# Fitting a minibinder to a MOSC domain-containing protein

This site on a MOSC domain-containing protein from Alphaproteobacteria poses a mixed chemical problem. Loops rich in lysine and arginine lie beside a largely nonpolar helical patch, so a binder must accommodate positive charge and greasy surface together. All structures and binding changes here are computational predictions, not observations.

Target sequence: MLLIMVNMVHQRGKLIGIAIAPKRHAKMKCQDTALVSPECGISGDSRGKRKKRQVTILFEDDWSDVCSDLGESLHWTARRANFLVGGGVRAPQIIGTILVINNLLLRVNGETDPCAVMDYSRMGLQKALMSDWRGGVCCTVIEGGSASIGDIVTLK

Starting binder: QSLRELIAKEKEAEEKFYEFLELLRETGELLEDAAYENAMEFGEQVAKMKKKRKKAERGEEVEDDEDEEDEFFKRLDEAIRRLKKKKARQ

The two are predicted to dock like this:
């Protein structure tokens, strides 16, 4: 009983991308590490003071499905998300899910709603992002910390 | 400002935004940093107008930002006009 339940409780992924918008409306800038705080979100990110979406997270397999539907190979930063999570984990579609990266704790507030700016990268991208939370999730920082590419991401 | 007027403004803004994006592609300006930044700014305003319309549909009070919207349409119309002239010269 307990071993079966433990095997079903926590999904684990891998942080494979980090990006920020250093100024409002600027192109996303990829980086290898993030220092994250409840006050500001990711250090250097222009969008991290919005309490309901301080950090946005995209999931690699969800993004792959979006690209497959469009017949395109778009770089994940076209979504303008902060973190890319791989390792077979998809968006958890449960408000209140906690993502743990080292000491960093992020609480999911909902899906990241795509808007018309997505179609700058590819006509139809906004619509392709709307299904099954595959446009990712927006989070509030509950406990600050650091994150680096390669770190384990645990969904609780 | 009536809900019908908000819907019409949103539709006009969205249609012009997509025309602007298409002109960027046709004129070869899509990859320029200034085009990216303008597209993000214009698209943000379209998203703001969508939120305003949705608030009005729920019966919520909406902000009076008509001056901001007028400037948005002026700037977007100017961008479209410039790109159309560039396309005609290709």
């Amino acid at each position: 009983m307990l071993l079966i339940m433990v095997n079903m409780v926590h999904q684990r992924g891998k942080l494979i991308g980090i990006a920020i918008a250093p100024k409002r409306h600027a192109k996303m800038k990829c980086q290898d590490t993030a220092l994250v705080s409840p006050e500001c979100g990711i250090s250097g990110d222009s969008r991290g003071k919005r309490k309901k979406r301080q950090v946005t997270i995209l999931f690699e397999d969800d993004w792959s499905d979006v690209c497959s539907d469009l017949g395109e190979s778009l770089h994940w930063t076209a979504r303008r998300a902060n973190f890319l999570v791989g390792g077979g984990v998809r968006a958890p579609q449960i408000i209140g899910t906690i993502l743990v990266i080292n000491n960093l704790l992020l609480r999911v507030n909902g899906e990241t709603d795509p808007c018309a700016v997505m179609d700058y990268s590819r006509m139809g991208l906004q619509k392709a992002l709307m299904s099954d939370w595959r446009g990712g999730v927006c989070c509030t920082v509950i406990e600050g910390g650091s994150a680096s590419i390669g770190d384990i991401v645990t969904l609780k | 400002q009536s809900l019908r007027e908000l819907i019409a403004k949103e539709k006009e803004a969205e249609e012009k935004f997509y025309e602007f994006l298409e002109l960027l592609r046709e004129t070869g300006e899509l990859l320029e940093d200034a085009a990216y930044e303008n597209a993000m700014e214009f698209g943000e305003q379209v998203a703001k107008m969508k939120k305003k319309r949705k608030k009005a549909e729920r019966g919520e009070e909406v902000e009076d930002d008509e001056d901001e919207e007028d400037e948005f349409f002026k700037r977007l119309d100017e961008a479209i006009r410039r790109l159309k002239k560039k396309k005609a010269r290709q």

Initially, the binder's first helix lies along target residues Ala116, Val117, Asp119, Tyr120 and Met123. Its second helix runs from Tyr120 across the basic loops.

## 1. L24M and A39M

For binding to the target, L24M with A39M is predicted to be detrimental. Binder Met39 reaches target Val117 as well as Tyr120, while Met24 gives up leucine's faint touch on Tyr120. Binder Leu30 also loses its backbone hydrogen bond to that tyrosine, and Met40 its contact. The added bulk may disturb the fit, despite a new salt bridge from binder Glu37 to target Lys23.

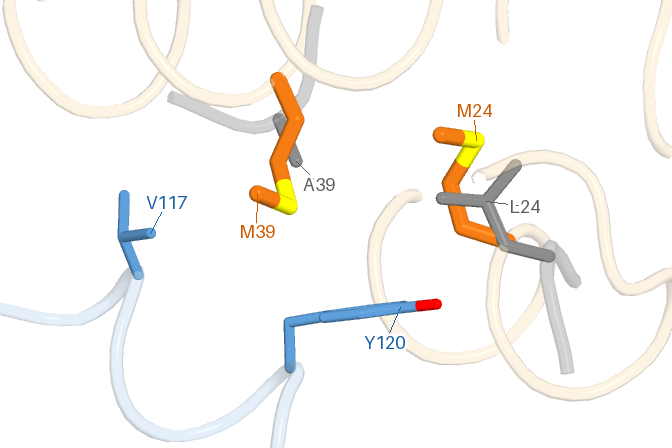
A39M and L24M near target Val117 and Tyr120, with old side chains gray, new ones orange and target residues blue. Dashes in these pictures mark polar contacts in a single prediction; the text follows the consensus of the predictions, so the two can differ.

## 2. E32I and M40Q

If E32I and M40Q are tested, they should come out far behind the running best. The mutant cannot be placed reliably on the target. Binder Glu32 only grazes target Tyr120, but Met40 nestles among His25, Arg80, Val117 and Tyr120, making polar glutamine there the likelier problem.

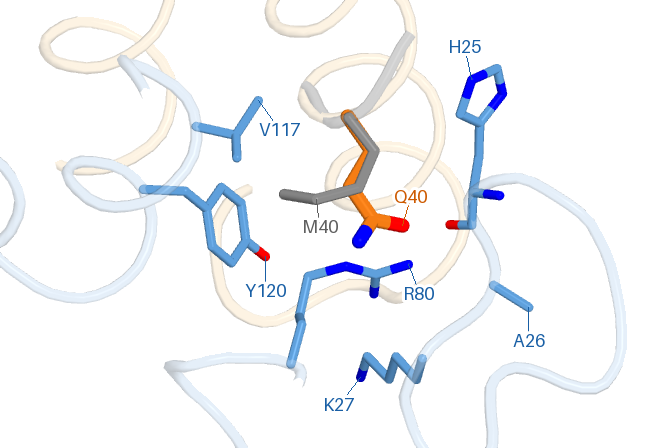
M40Q laid onto the earlier pose, with target His25, Arg80, Val117 and Tyr120.

## 3. A39K and E44D

If A39K and E44D are introduced, the predicted verdict is severe impairment, with no dependable bound arrangement. In the second helix, lysine puts a long, charged chain where alanine rests against target Tyr120. Aspartate shortens the side chain that reaches target Arg24 and His25. Either could be responsible.

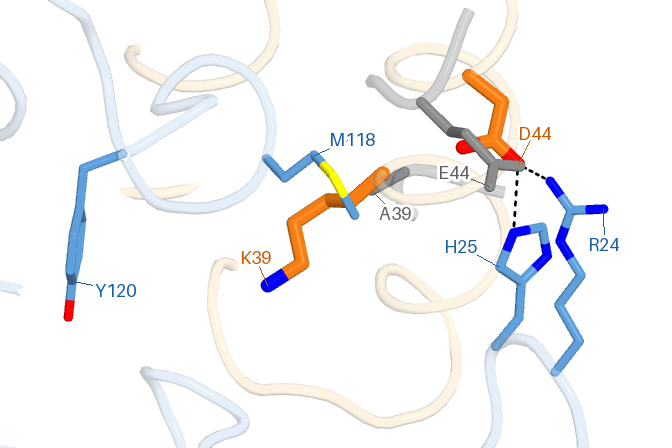
E44D and A39K with target Arg24, His25 and Tyr120.

## 4. F17Y and D67E

For binding, F17Y with D67E is predicted to be beneficial, and both edits enter the running best. In the first helix, Tyr17 keeps phenylalanine's contact with target Ala116 but drops Val117. Position 67, in the third helix, makes no lasting contact either way. The contacts do not explain the gain.

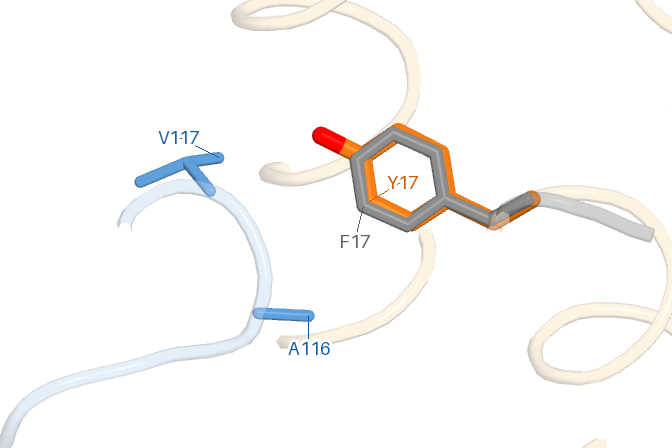
F17Y beside target Ala116 and Val117.

## 5. L31V and E44K

Tested together, L31V and E44K should fall far behind the running best, and the mutant's placement is uncertain. Binder Glu44 forms a salt bridge with target Arg24 and a hydrogen bond with His25, so lysine plausibly turns attraction into repulsion. Branched valine could also distort the binder loop where Leu31's backbone bonds to target Lys27.

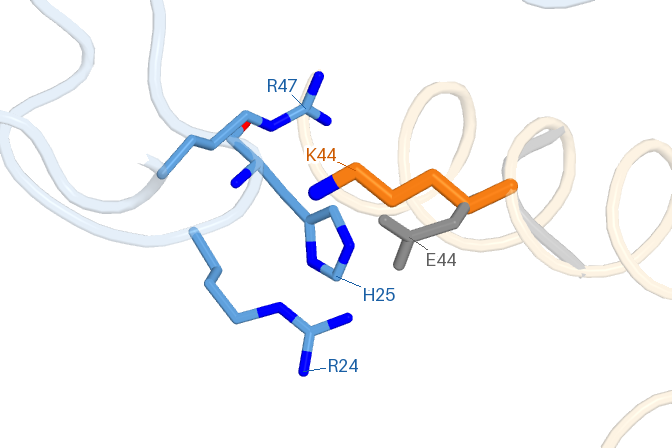
E44K laid onto the earlier pose, with target Arg24, His25 and Arg47.

## 6. E37D and K51R

With E37D and K51R, the predicted verdict is impairment. Binder Glu37 brushes target Lys23, His25 and Ala26, whereas the shorter aspartate stays out of reach. Arg51 avoids lysine's close approach to target Arg50, but binder Tyr18 loses its hydrogen bond to target Asp119. That loss may outweigh the small contacts gained elsewhere.

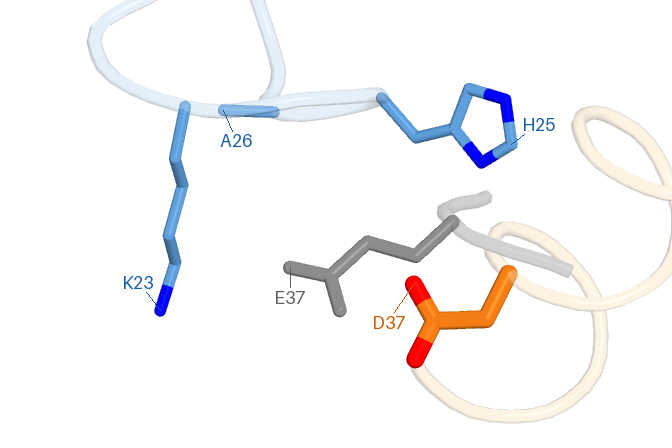
E37D near target Lys23, His25 and Ala26.

## 7. E32V and Y36F

E32V with Y36F is predicted to be strongly detrimental. Binder Phe36 still lies against target Ala26, Lys27 and Tyr120, but lacks the hydroxyl that bonds to Arg80. Binder Val32 and Met40 are both out of contact with Tyr120. The missing hydrogen bond is a plausible cause, though this mutant does not isolate it.

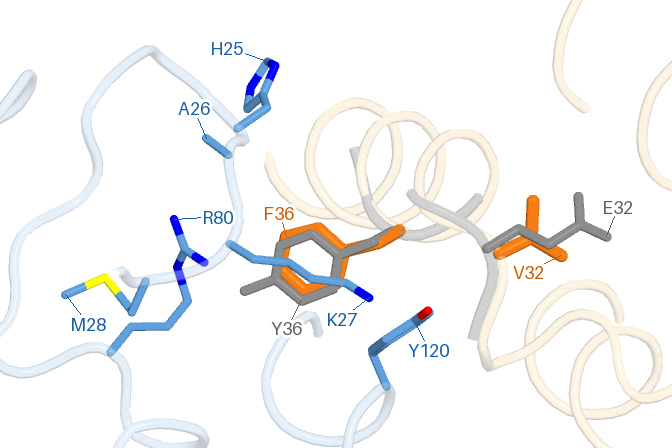
Y36F and E32V with target Ala26, Lys27, Arg80 and Tyr120.

## 8. E32A and M40L

If E32A and M40L are tested, they should trail the running best. Binder Ala32 skims target Tyr120 much as glutamate does. Leu40 retains target His25, Arg80 and Val117 but misses Tyr120, and binder Tyr36 slips off target Ala26. Methionine's longer, flexible chain seems better suited to spanning this spot.

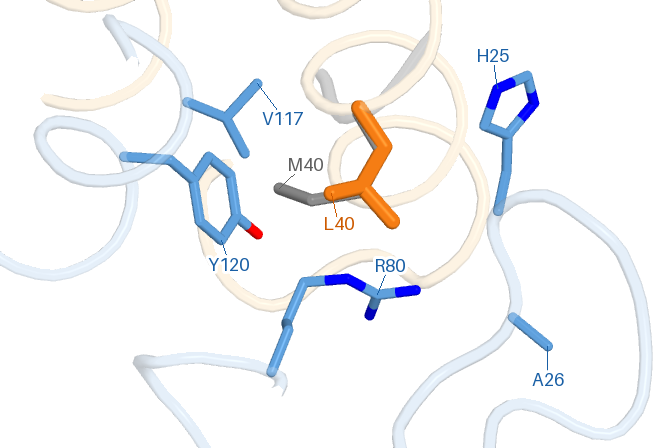
M40L among target His25, Arg80, Val117 and Tyr120.

## 9. E41A and E44Y

If E41A and E44Y are introduced, the predicted verdict is improvement, and both are carried forward. Binder Ala41 maintains contact with target His25. Tyr44 gives up glutamate's bonds to target Arg24 and His25, instead laying its ring against His25, Cys115 and Val117 and hydrogen bonding to Arg80. Tyrosine appears to serve both the nonpolar and basic sides of the site.

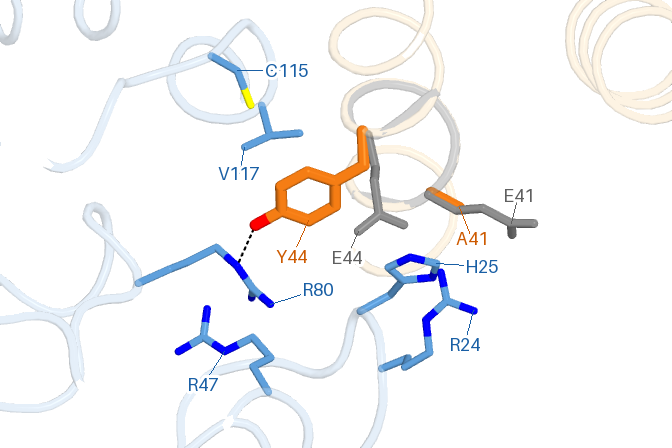
E44Y and E41A with target Arg24, His25, Arg80, Cys115 and Val117.

## 10. A41K and A79L

For binding, A41K with A79L is predicted to be neutral, so the running best stands. Binder Lys41 touches target His25 just as alanine does, and position 79 in the third helix stays off the interface. The His25 contact apparently needs no particular charge.

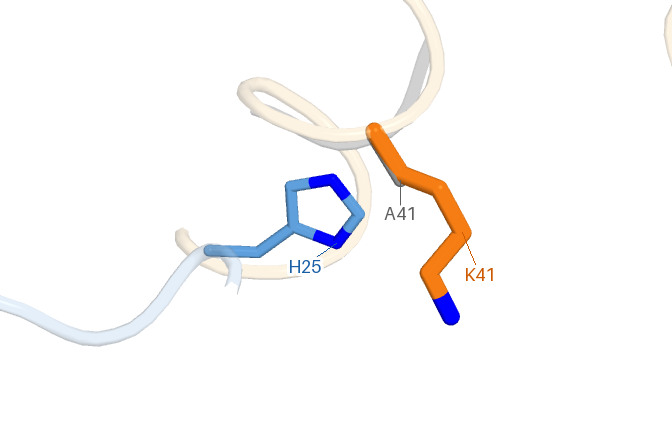
A41K beside target His25.

## 11. E14S and Y44E

E14S with Y44E should come out behind the running best. Binder position 14 has no persistent target contact before or after. Glu44 recovers its bonds to target Arg24 and His25 but surrenders Cys115, Val117 and Arg80, suggesting that the salt bridge is worth less than tyrosine's broader fit.

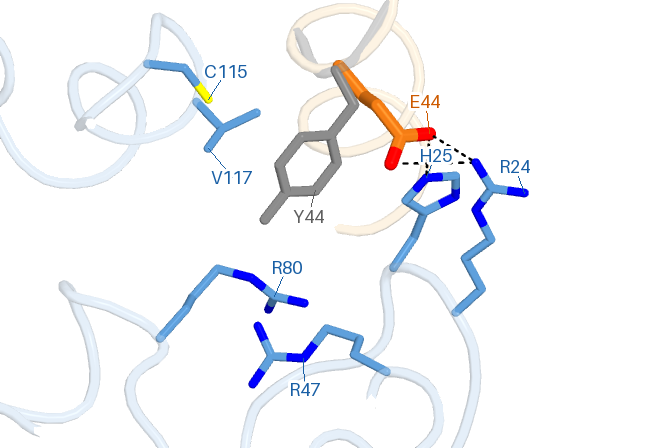
Y44E with target Arg24, His25, Arg80, Cys115 and Val117.

## 12. Y44E and K50E

For Y44E with K50E, the predicted verdict is impairment. Binder Glu44 makes the same exchange, Glu50 gains only a glancing contact with target Gln126, and binder Val46 meets target Ala116 as Tyr18 leaves it. Seeing the reversal lose with a different partner edit strengthens the case for Tyr44.

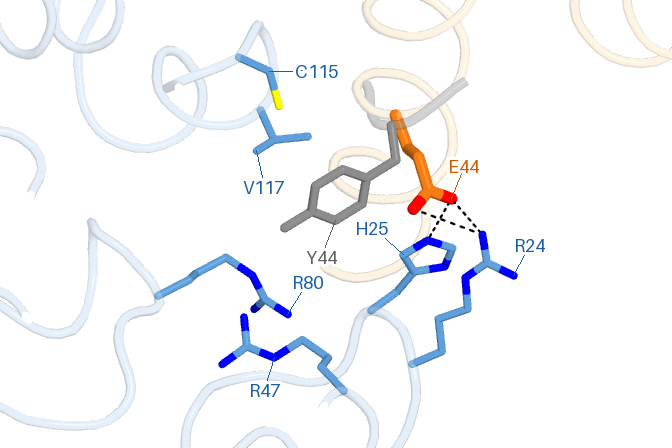
Y44E amid target Arg24, His25, Arg80, Cys115 and Val117.

## 13. L30M and A41K

L30M with A41K is predicted to be neutral, and neither is kept. In the binder's loop, Met30 preserves both leucine's packing against target Tyr120 and its backbone hydrogen bond, which needs no specific side chain. Binder Lys41 again meets target His25.

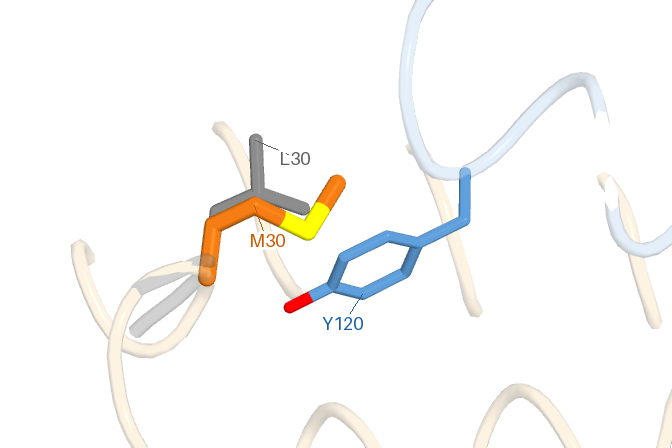
L30M beside target Tyr120.

## 14. L30I and Y44R

If L30I and Y44R are tested, they should land far behind the running best. Binder Ile30 keeps leucine's interactions with target Tyr120. Arg44, however, merely grazes target His25 and Val117, losing Cys115 and the bond to Arg80. As with lysine, positive charge here is probably unwelcome among the target's arginines.

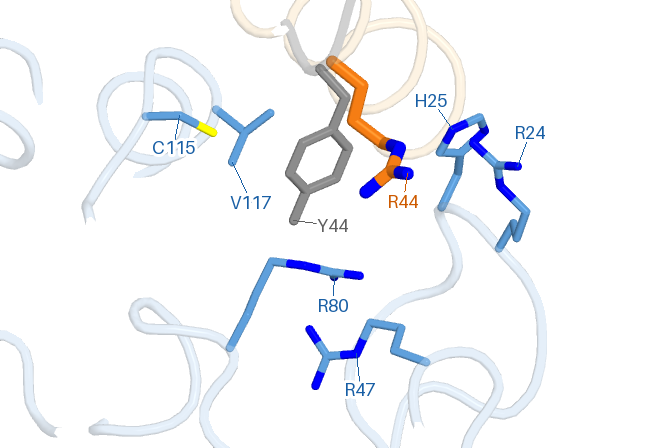
Y44R with target Arg24, His25, Arg47, Arg80, Cys115 and Val117.

## 15. L21Y and E37A

With L21Y and E37A, the predicted verdict is severe impairment, and no trustworthy complex emerges. Binder Leu21 fits against target Asp119 and Tyr120, where a larger ring may not have room. Alanine also removes the salt bridge that Glu37 makes to target Lys23 in the running best. The effects cannot be separated.

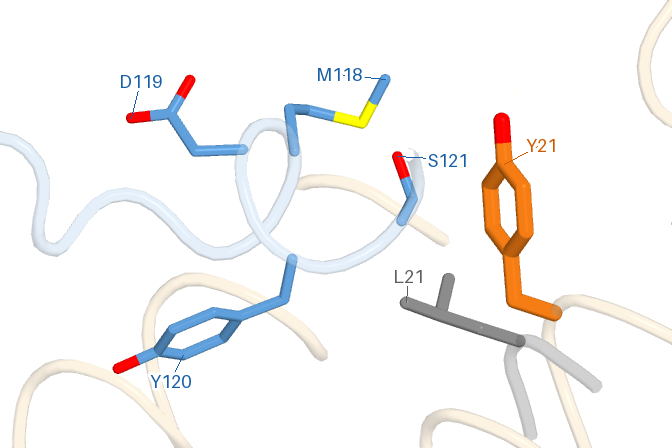
L21Y near target Asp119 and Tyr120.

## 16. Y17M and E37Q

Y17M with E37Q is predicted to be strongly detrimental. Binder Met17 adds target Val117 to its Ala116 contact, but uncharged Gln37 forfeits the Lys23 salt bridge. Binder Tyr18, Met40 and Tyr44 also lose their links to target Asp119, Tyr120 and Arg80, respectively. New polar contacts elsewhere apparently cannot compensate.

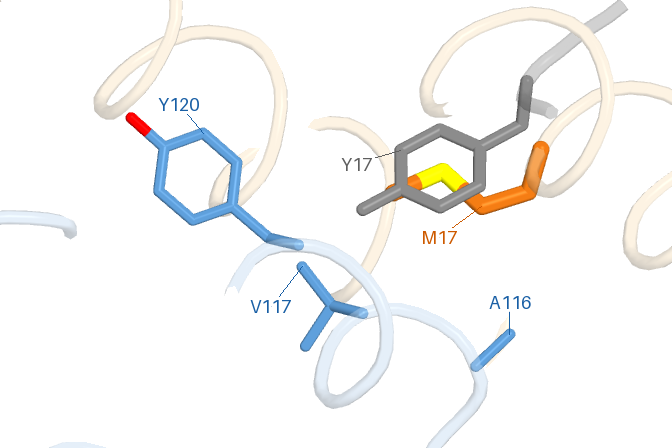
Y17M with target Ala116, Val117 and Tyr120.

## What this target wants from a binder

The best design is mutant 9, which carries F17Y, E41A, E44Y and D67E. It has a confidently modelled interface and is predicted to bind better than the start.

Final binder: QSLRELIAKEKEAEEKYYEFLELLRETGELLEDAAYENAMAFGYQVAKMKKKRKKAERGEEVEDDEEEEDEFFKRLDEAIRRLKKKKARQ

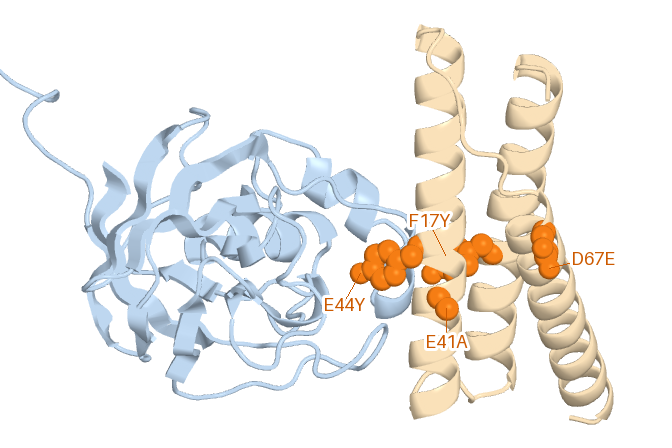
The final complex, with the target pale blue, the binder pale orange and side chains that differ from the start as orange spheres.

The predictions favor a close nonpolar fit around target Tyr120, supplied by binder Leu21, Leu24, Leu30, a small Ala39 and a flexible Met40. They favor tyrosines at binder positions 36 and 44, whose rings cover surface while their hydroxyls bond to target Arg80, and a full-length glutamate at 37 to reach target Lys23.

Binder Tyr17 covers target Ala116. The untested Tyr18, Arg25 and Asp33 add polar links to target Asp119, the Asp119–Tyr120 backbone and Lys27, respectively. Binder position 41 appears tolerant, and 30 accepts methionine.

Since the edits come in pairs, the cautions are inferences. The predictions favor avoiding positive charge at binder position 44, extra bulk at 21 or 39, a polar or shorter chain at 40, and removal of the hydroxyl at 36 or the charge at 37.